# Changing a minibinder against a GIY-YIG nuclease family protein

The target is a GIY-YIG nuclease family protein from Streptomycetaceae.

Target sequence: MVESEQADGAGGRLYAYRVRGAGRSGVVLWVGGRGDDLDRVVSVGEGGRRRVPVFVTGRQARVFAGRRGWRLAASEVGALELVRVERWLADPVRRRVPAGVVLEAWNFFEDLARGLGEGHRLLRQGAVHDGAYEKLFAGECDEWTPDERCAVRELLTAGVELWESAS

Starting binder sequence: MVDEALEAIERFDYVETFRLLRELRAQGASRATLKRLFNALTRAFDAAPDVGIPDEFSEKFVRDKFEEAIAEAA

This is the structural model for those sequences.
């Protein structure tokens, strides 16, 4: 089964998604799933492992997709301002949680890990993560327990590392 | 109900979107469901003038973003 063809044919919509991180920036291809299909970042196999194509521009992402018969739903979406998450991780006591960007980053890291098929550690999330996520989505991250805060910081740190190593 | 919420988001129907989000949350919607809905909101907001995602995410923010996007699309 070819992953990219199944994503388009399985009811997914394809987007060029811009990510701005301190160590890595660029545009990726992002699939919005429908029905039971989950969202994912597009990956390709290189040298015996999967890697995420990262483009300088949305046009380059569109050309890459076009060579595969894929059509983008929009020219470019984003940006995920990952640098804001990284700043918070570096000084979480002084900085207020940038909840919207944290939620966006968390979702992106899960989609990235799913696309790579390598995210067992990132995707090993339990009830503590579920509680933290629900509070984050509801705008209630001030009510995070110490365990929830720690779990989110560990997950996001692992996600940044995954992003920087995926290409 | 998730597909209905996704469709409501895509057509900027904020009344139906919030009704469905409240119902999904009251029923204990999974993190995967909430994640898909937030991704859809992100994509919908990018169809309007870029105002970014604020530091604090909330249902009020989502409603205000939808109203802003609808007004600017007109």
């Amino acid at each position: 089964m070819v992953e990219s063809e199944q994503a388009d044919g399985a009811g997914g919509r394809l987007y060029a998604y811009r990510v701005r991180g301190a160590g890595r920036s660029g545009v990726v291809l992002w699939v919005g799933g429908r029905g039971d299909d989950l969202d994912r970042v597009v990956s390709v196999g290189e040298g015996g492992r999967r890697r995420v194509p990262v483009f300088v521009t949305g046009r380059q992402a569109r050309v890459f997709a076009g060579r595969r018969g894929w059509r983008l739903a929009a020219s470019e979406v984003g940006a995920l301002e990952l640098v804001r998450v990284e700043r918070w991780l570096a000084d979480p006591v002084r900085r207020r949680v940038p909840a919207g960007v944290v939620l966006e980053a968390w979702n992106f890291f899960e989609d990235l890990a799913r696309g790579l098929g390598e995210g067992h550690r990132l995707l090993r999330q339990g009830a503590v993560h579920d509680g933290a996520y629900e509070k984050l989505f509801a705008g209630e991250c001030d009510e995070w327990t110490p365990d929830e805060r720690c779990a989110v910081r560990e997950l996001l740190t692992a996600g940044v590392e995954l992003w920087e190593s995926a290409s | 109900m998730v597909d209905e919420a996704l469709e409501a988001i895509e057509r900027f129907d904020y009344v139906e979107t919030f009704r469905l989000l409240r119902e999904l949350r009251a029923q204990g919607a999974s993190r995967a469901t909430l994640k898909r809905l937030f991704n859809a909101l992100t994509r919908a907001f990018d169809a309007a003038p870029d105002v970014g995602i604020p530091d604090e995410f909330s249902e009020k923010f989502v409603r205000d973003k939808f109203e802003e996007a609808i007004a600017e699309a007109a």

All structures and binding outcomes here are computational estimates, and none has been measured.

## Asp3 to Glu, Glu7 to Ala, Lys35 to Arg

Before I order a candidate changing aspartate 3 to glutamate, glutamate 7 to alanine and lysine 35 to arginine, tell me: does that hurt binding?

No, it is predicted to be essentially neutral. Neither design settles into a reliable position on the target, so there are no contacts to compare. The starting binder remains the parent sequence.

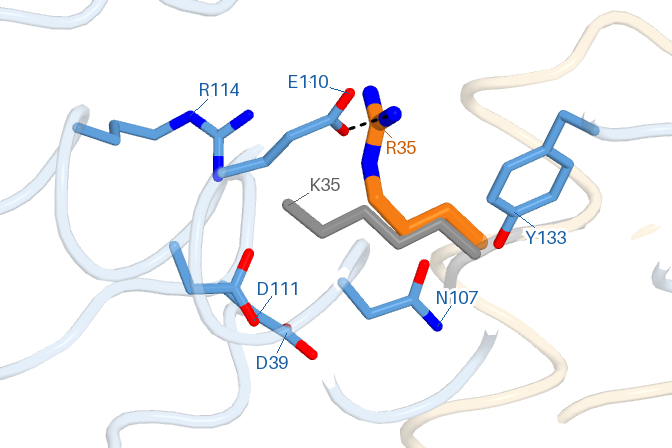
Lysine 35 to arginine, with the old side chain gray, the new one orange and target residues, including Asn107, Glu110 and Tyr133, blue. Only one of the repeated predictions is pictured each time, with dashes for its possible hydrogen bonds; the discussion ignores those that don't recur across predictions.

## Arg31 to Leu, Arg36 to Lys, Glu59 to Lys

How does changing arginine 31 to leucine, arginine 36 to lysine and glutamate 59 to lysine affect recognition of the target?

Predicted recognition improves, and this candidate becomes the parent sequence. A credible complex now appears. Binder Leu31 rests against target Asp130 and Glu134. Binder Lys36 forms a salt bridge with target Asp39 and hydrogen bonds to the backbone of Gly33, Gly35 and Asp37, an oxygen-rich setting suited to its charged tip. Binder Lys59 finds no consistent partner. No single change can take the credit.

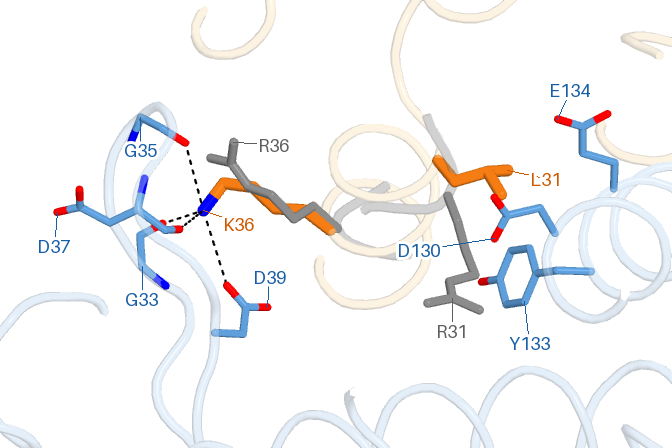
Arginine 36 to lysine and arginine 31 to leucine, with target Gly33, Gly35, Asp37, Asp39, Asp130 and Glu134.

## Lys36 to Met, Arg43 to Val, Arg63 to Lys

What is changing lysine 36 to methionine, arginine 43 to valine and arginine 63 to lysine likely to do to binding?

It is predicted to diminish it greatly, so the parent sequence stays. The candidate cannot be placed reliably. Methionine lacks the charge and hydrogen bond donors of binder Lys36. Valine removes binder Arg43, which lies against target Tyr15, Tyr17 and Trp30 and pairs with Asp39 and Asp111. Binder Arg63, which pairs with target Glu104, is replaced more conservatively. Losing charges that face acidic residues is a plausible cause.

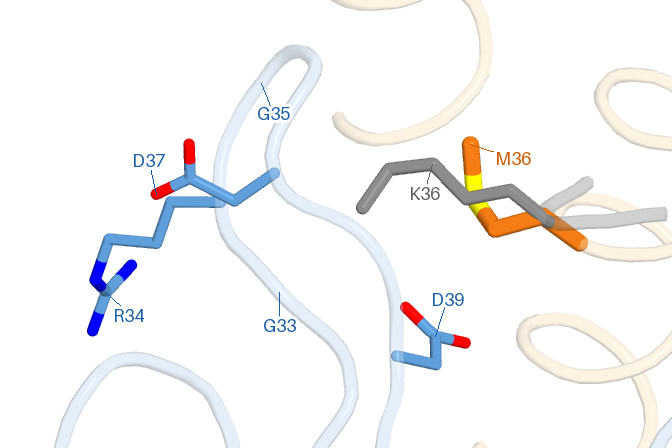
Lysine 36 to methionine, overlaid on the earlier design's pose, with target Gly33, Gly35, Asp37 and Asp39.

## Arg43 to Thr, Ala71 to Thr, Ala74 to Tyr

Would changing arginine 43 to threonine, alanine 71 to threonine and alanine 74 to tyrosine disrupt binding?

Yes, predicted binding is severely disrupted, and the changes are dropped. No dependable complex emerges. In the parent sequence, Ala71 only grazes target Ala138 and binder Ala74 has no regular partner. Suspicion therefore falls on position 43, where threonine is probably too short to cover the target's aromatic patch.

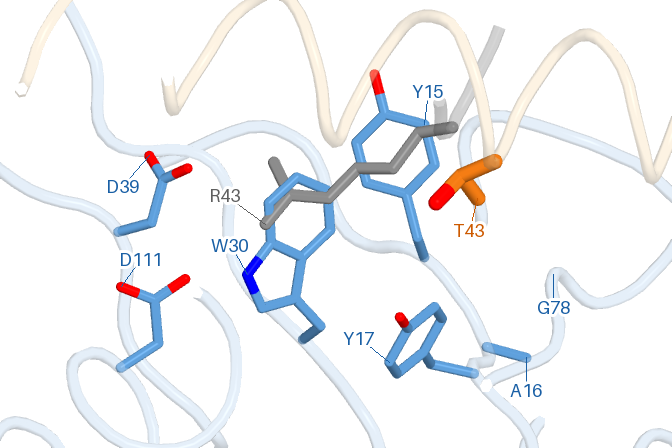
Arginine 43 to threonine, with target Tyr15, Tyr17, Trp30, Asp39 and Asp111.

## Glu10 to Ala, Leu31 to Phe, Ile70 to Lys

Before glutamate 10 to alanine, leucine 31 to phenylalanine and isoleucine 70 to lysine go on the order sheet, do they hurt binding?

Yes, modelled binding suffers, and the parent sequence stands. Alanine cannot reproduce binder Glu10's salt bridge with target Arg13. Phenylalanine adds bulk beside target Asp130 and Glu134, and lysine puts a charge where binder Ile70 meets target Phe137. With the candidate's placement uncertain, any of these could be responsible.

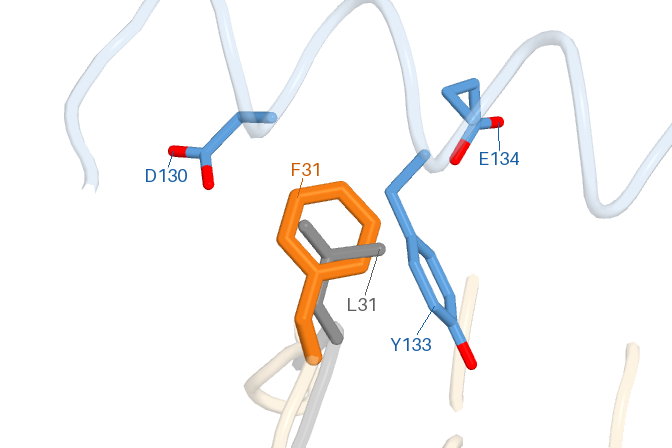
Leucine 31 to phenylalanine, with target Asp130, Tyr133 and Glu134.

## Leu31 to Ser, Asn39 to Asp, Asp46 to Glu

Could you help me understand how leucine 31 to serine, asparagine 39 to aspartate and aspartate 46 to glutamate affect recognition?

Predicted recognition suffers, and the candidate, which has no clear docking position, is set aside. Binder Asn39 hydrogen bonds to target Asp39, Asn107 and Asp111, so an aspartate there may be repelled. Serine offers less packing surface than binder Leu31, and lengthening binder Asp46 could disturb its hydrogen bond to target Tyr17.

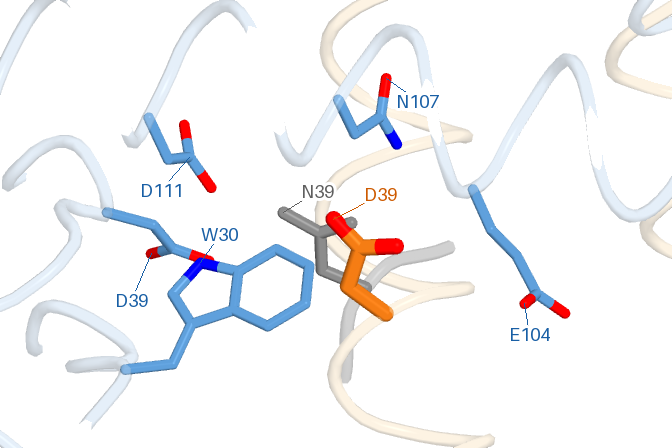
Asparagine 39 to aspartate, overlaid on the earlier design's pose, with target Asp39, Asn107 and Asp111.

## Arg43 to Tyr

What's arginine 43 to tyrosine likely to do to binding?

It is expected to diminish it sharply, so arginine stays. This change alone leaves the binder without a trustworthy placement. Target Tyr15, Tyr17 and Trp30 might seem to invite another ring, but tyrosine may be too bulky to fit, and it cannot replace the salt bridges to target Asp39 and Asp111.

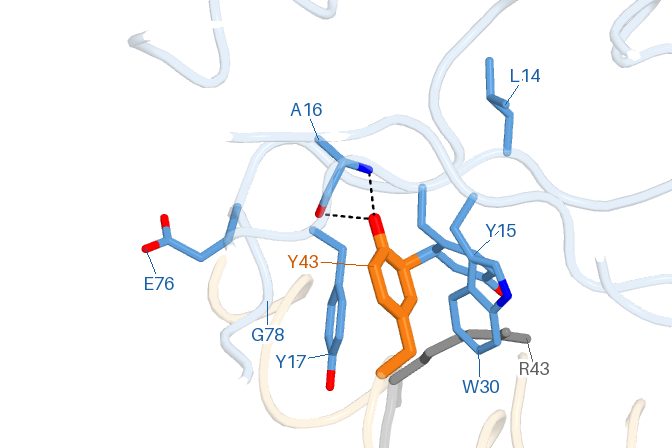
Arginine 43 to tyrosine, with target Tyr15, Tyr17 and Trp30.

## Glu10 to Ile, Lys35 to Ser, Glu67 to Asp

Would glutamate 10 to isoleucine, lysine 35 to serine and glutamate 67 to aspartate disrupt binding?

Yes, computed binding falls steeply, and nothing is carried forward. The complex becomes uncertain. Binder Lys35 lies along target Asn107 and Tyr133 and pairs with Glu110, while binder Glu10 pairs with target Arg13. Their neutral replacements cannot make those salt bridges, which probably matters more than shortening binder Glu67, a residue without a lasting contact.

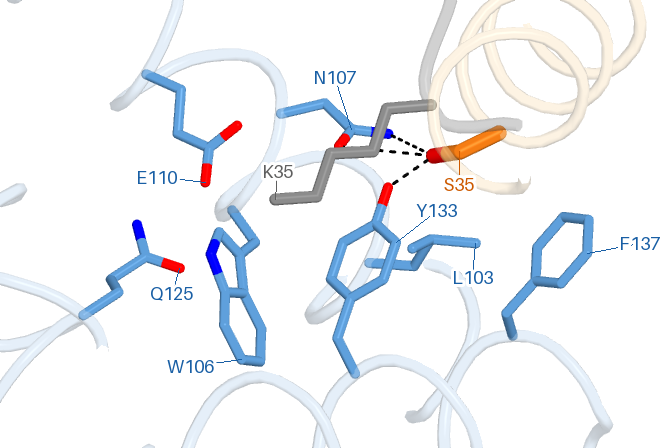
Lysine 35 to serine, with target Asn107, Glu110 and Tyr133.

## Leu31 to Lys, Arg43 to His, Ile70 to Phe

Before I order leucine 31 to lysine, arginine 43 to histidine and isoleucine 70 to phenylalanine, tell me: do they hurt binding?

No, the prediction is essentially neutral, and the parent sequence is retained. Binder His43 loses arginine's salt bridges but still sits against target Tyr15, Tyr17 and Trp30, adding a hydrogen bond to Tyr17. Binder Lys31 hydrogen bonds to target Gln125 and meets Tyr133, while binder Phe70 covers target Phe137 and Ala138.

Elsewhere, binder Arg25 and Lys35 gain salt bridges to target Glu134 and Asp111 respectively, though Lys35 also nears the target's like-charged Arg114. Gains and losses may cancel.

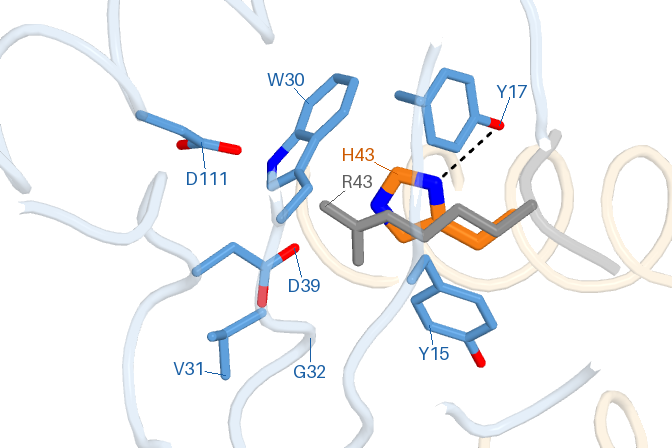
Arginine 43 to histidine, with target Tyr15, Tyr17, Trp30, Asp39 and Asp111.

## Lys36 to Arg

What effect does lysine 36 to arginine have on how well the binder recognises the target?

Recognition is predicted to suffer, so lysine is kept. The charge is unchanged, yet the binder no longer docks convincingly. Lysine's compact tip presumably fits among target Asp39 and the backbone of Gly33, Gly35 and Asp37 better than arginine's broad, flat group.

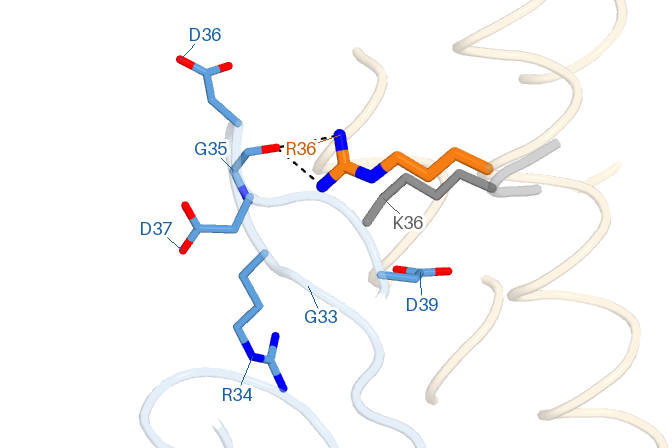
Lysine 36 to arginine, with target Gly33, Gly35, Asp37 and Asp39.

## Glu7 to Asp, Glu67 to Tyr

What are glutamate 7 to aspartate and glutamate 67 to tyrosine likely to do to binding?

They are predicted to enhance it, and both enter the parent sequence. Neither glutamate engages the target consistently. Binder Asp7 now forms a salt bridge with target Arg34, and binder Tyr67 lays its ring against the nonpolar target residues Phe137 and Ala138. Binder Lys36 also gains packing against target Gly33. Either change, or both, could account for the gain.

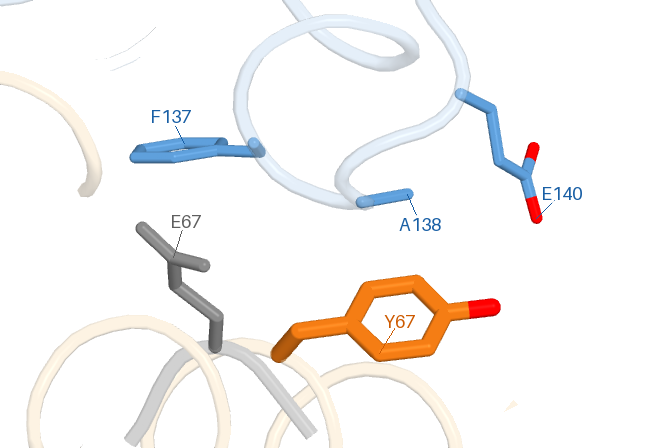
Glutamate 67 to tyrosine, with the old binder overlaid on the new pose, beside target Phe137 and Ala138.

## Glu10 to Ile, Leu34 to Ala, Lys59 to Gln

Would glutamate 10 to isoleucine, leucine 34 to alanine and lysine 59 to glutamine disrupt binding?

Yes, modelled binding weakens, and the parent sequence is unchanged. Binder Ile10 still touches target Arg13 but loses the salt bridges to Arg13 and Arg34. Binder Ala34 hardly reaches target Phe137, which leucine covers, and binder Gln59 gives up the pairing that lysine by now has with target Glu104. Binder Asp7's link to target Arg34 and binder Lys36's packing against target Gly33 also disappear, so the cost may be shared.

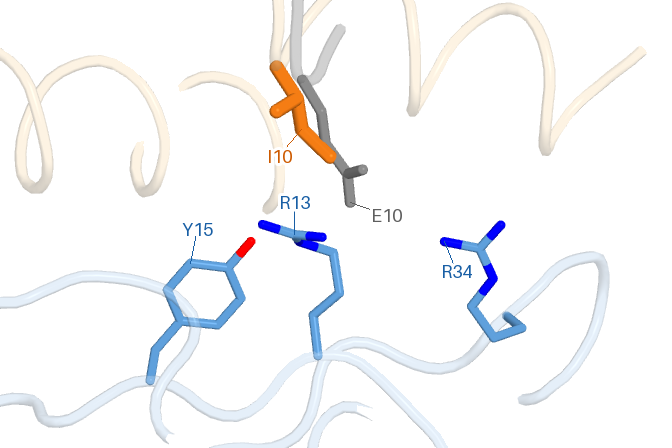
Glutamate 10 to isoleucine, with target Arg13, Tyr15 and Arg34.

## Glu10 to Arg, Asn39 to Leu, Ala47 to Lys

If I order glutamate 10 to arginine, asparagine 39 to leucine and alanine 47 to lysine, does binding suffer?

Yes, predicted binding suffers badly, and the candidate is dropped. Its placement is unresolved, but the old contacts suggest reasons. Binder Arg10 would face the like charges of target Arg13 and Arg34. Leucine cannot keep binder Asn39's hydrogen bonds to target Asn107 and Asp111, and lysine adds length where binder Ala47 skims target Ala74 and Glu76.

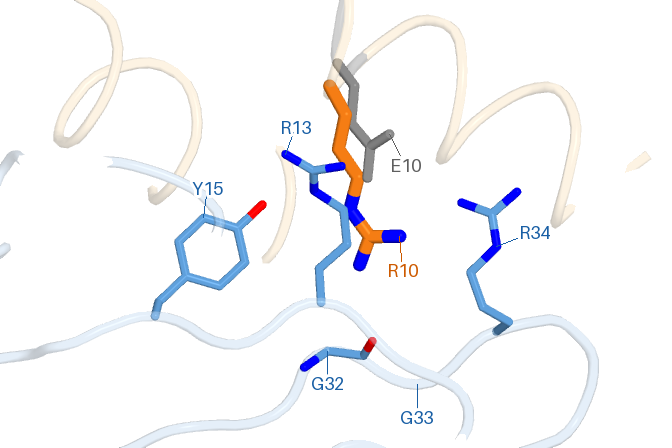
Glutamate 10 to arginine, overlaid on the earlier design's pose, with target Arg13 and Arg34.

## Arg25 to Leu, Asp46 to Glu

How do arginine 25 to leucine and aspartate 46 to glutamate affect recognition?

Computed recognition deteriorates greatly, and neither change is kept. No well-defined complex remains. Leucine removes the charge that pairs binder Arg25 with target Glu134, while glutamate's extra carbon may misalign the hydrogen bond from binder position 46 to target Tyr17. Both candidates carrying Glu46 fare poorly, but neither isolates it.

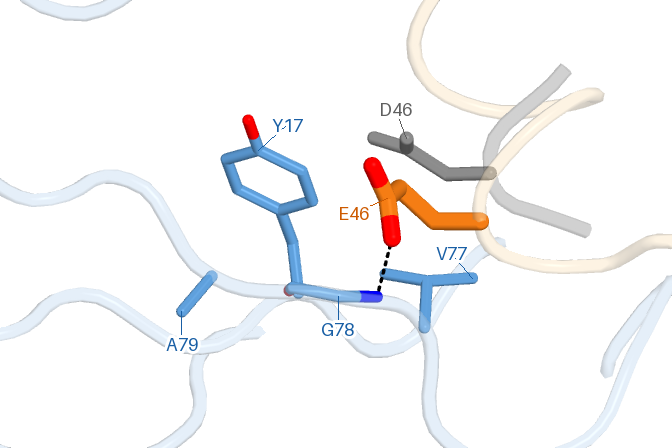
Aspartate 46 to glutamate, with target Tyr17 and Gly78.

## Asp3 to Asn

What's aspartate 3 to asparagine likely to do to binding?

It is expected to enhance it, and Asn3 joins the parent sequence. The hydrogen bond to the backbone of target Gly35 persists, while the salt bridge with target Arg34 gives way to packing. Binder Asp7 and Glu10 already pair with that arginine, so a neutral amide may relieve crowding of negative charge.

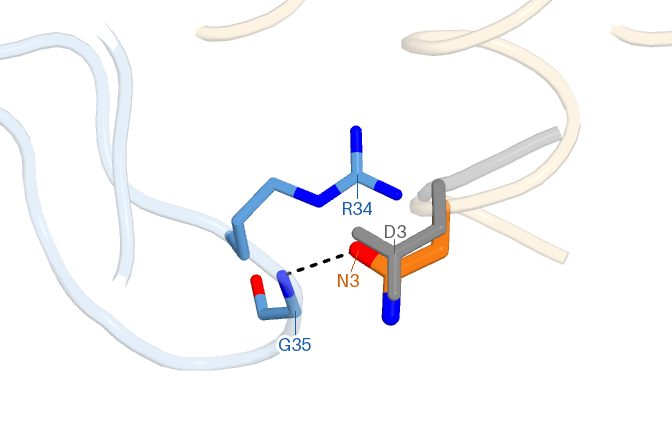
Aspartate 3 to asparagine, with target Arg34 and Gly35.

## Ala32 to Gln, Ala44 to Ile

Would alanine 32 to glutamine and alanine 44 to isoleucine disrupt binding?

Yes, predicted binding is heavily disrupted, and the parent sequence stays. Binder Gln32 gains a faint contact with target Leu38, and binder Ile44 presses on target Tyr15, which alanine only brushes. Meanwhile, binder Leu31 loses its packing against target Asp130. The branched isoleucine may nudge the helix out of place, though these contacts hardly explain so large a loss.

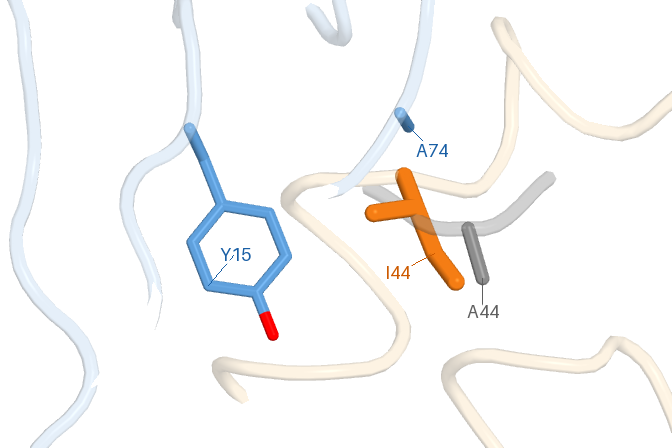
Alanine 44 to isoleucine, with the old binder overlaid on the new pose, beside target Tyr15 and Ala74.

## Ala32 to Gln, Thr42 to Ile, Asp50 to Lys

Before I put alanine 32 to glutamine, threonine 42 to isoleucine and aspartate 50 to lysine on the order sheet, do they hurt binding?

No, they are actually predicted to help, and all are kept. Binder Ile42 rests against target Glu104, whereas threonine merely grazes target Tyr17. Binder Gln32 lightly touches target Leu38, Glu110 and Arg114, and binder position 50 has no stable contact before or after. The credit cannot be divided, but Gln32's presence here points to Ile44 as the previous candidate's likelier problem.

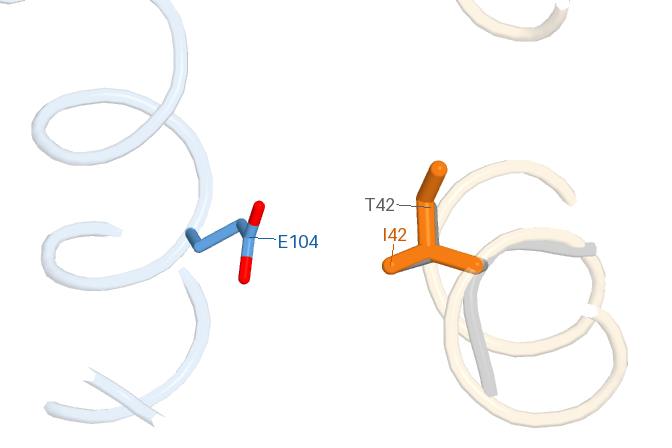
Threonine 42 to isoleucine, with target Glu104.

## What this target wants from a binder

That last candidate is the best overall, with predicted binding far better than the start's.

Final sequence: MVNEALDAIERFDYVETFRLLRELRAQGASLQTLKKLFNALIRAFDAAPKVGIPDEFSKKFVRDKFYEAIAEAA

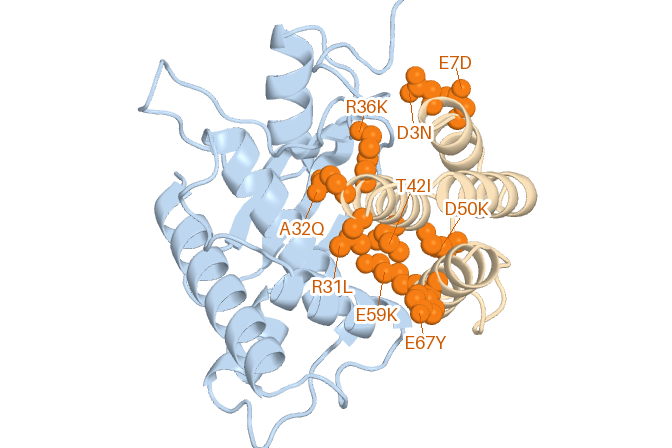
The final complex, with the target pale blue, the binder pale orange and side chains that differ from the start as orange spheres.

The predictions favor an interface centered on the binder's third helix, with positive charges facing the target's acids. Binder Lys35 pairs with target Glu110, and binder Lys36 engages target Asp39 and the neighboring loop backbone. Binder Arg43 also reaches target Asp39 while lying across Tyr15, Tyr17 and Trp30; histidine is tolerated there alongside other changes. Binder Asn39 and Asp46 hydrogen bond to target Asn107 and Tyr17 respectively, and binder Leu31 and Ile42 add nonpolar packing.

On the first helix, the predictions favor acidic Asp7 and Glu10 facing the target's Arg13 and Arg34 patch, with neutral Asn3 nearby. The binder's hydrophobic Phe38, Phe66, Tyr67 and Ile70 gather around target Phe137, and binder Lys59 pairs with target Glu104.

The clearest changes to avoid, each predicted to harm binding on its own, are arginine at binder position 36 and tyrosine at 43. Combined changes argue more tentatively against short side chains at 34, 35 or 43, losing the acid at 10 or the amide at 39, adding bulk at 44, and lengthening Asp46.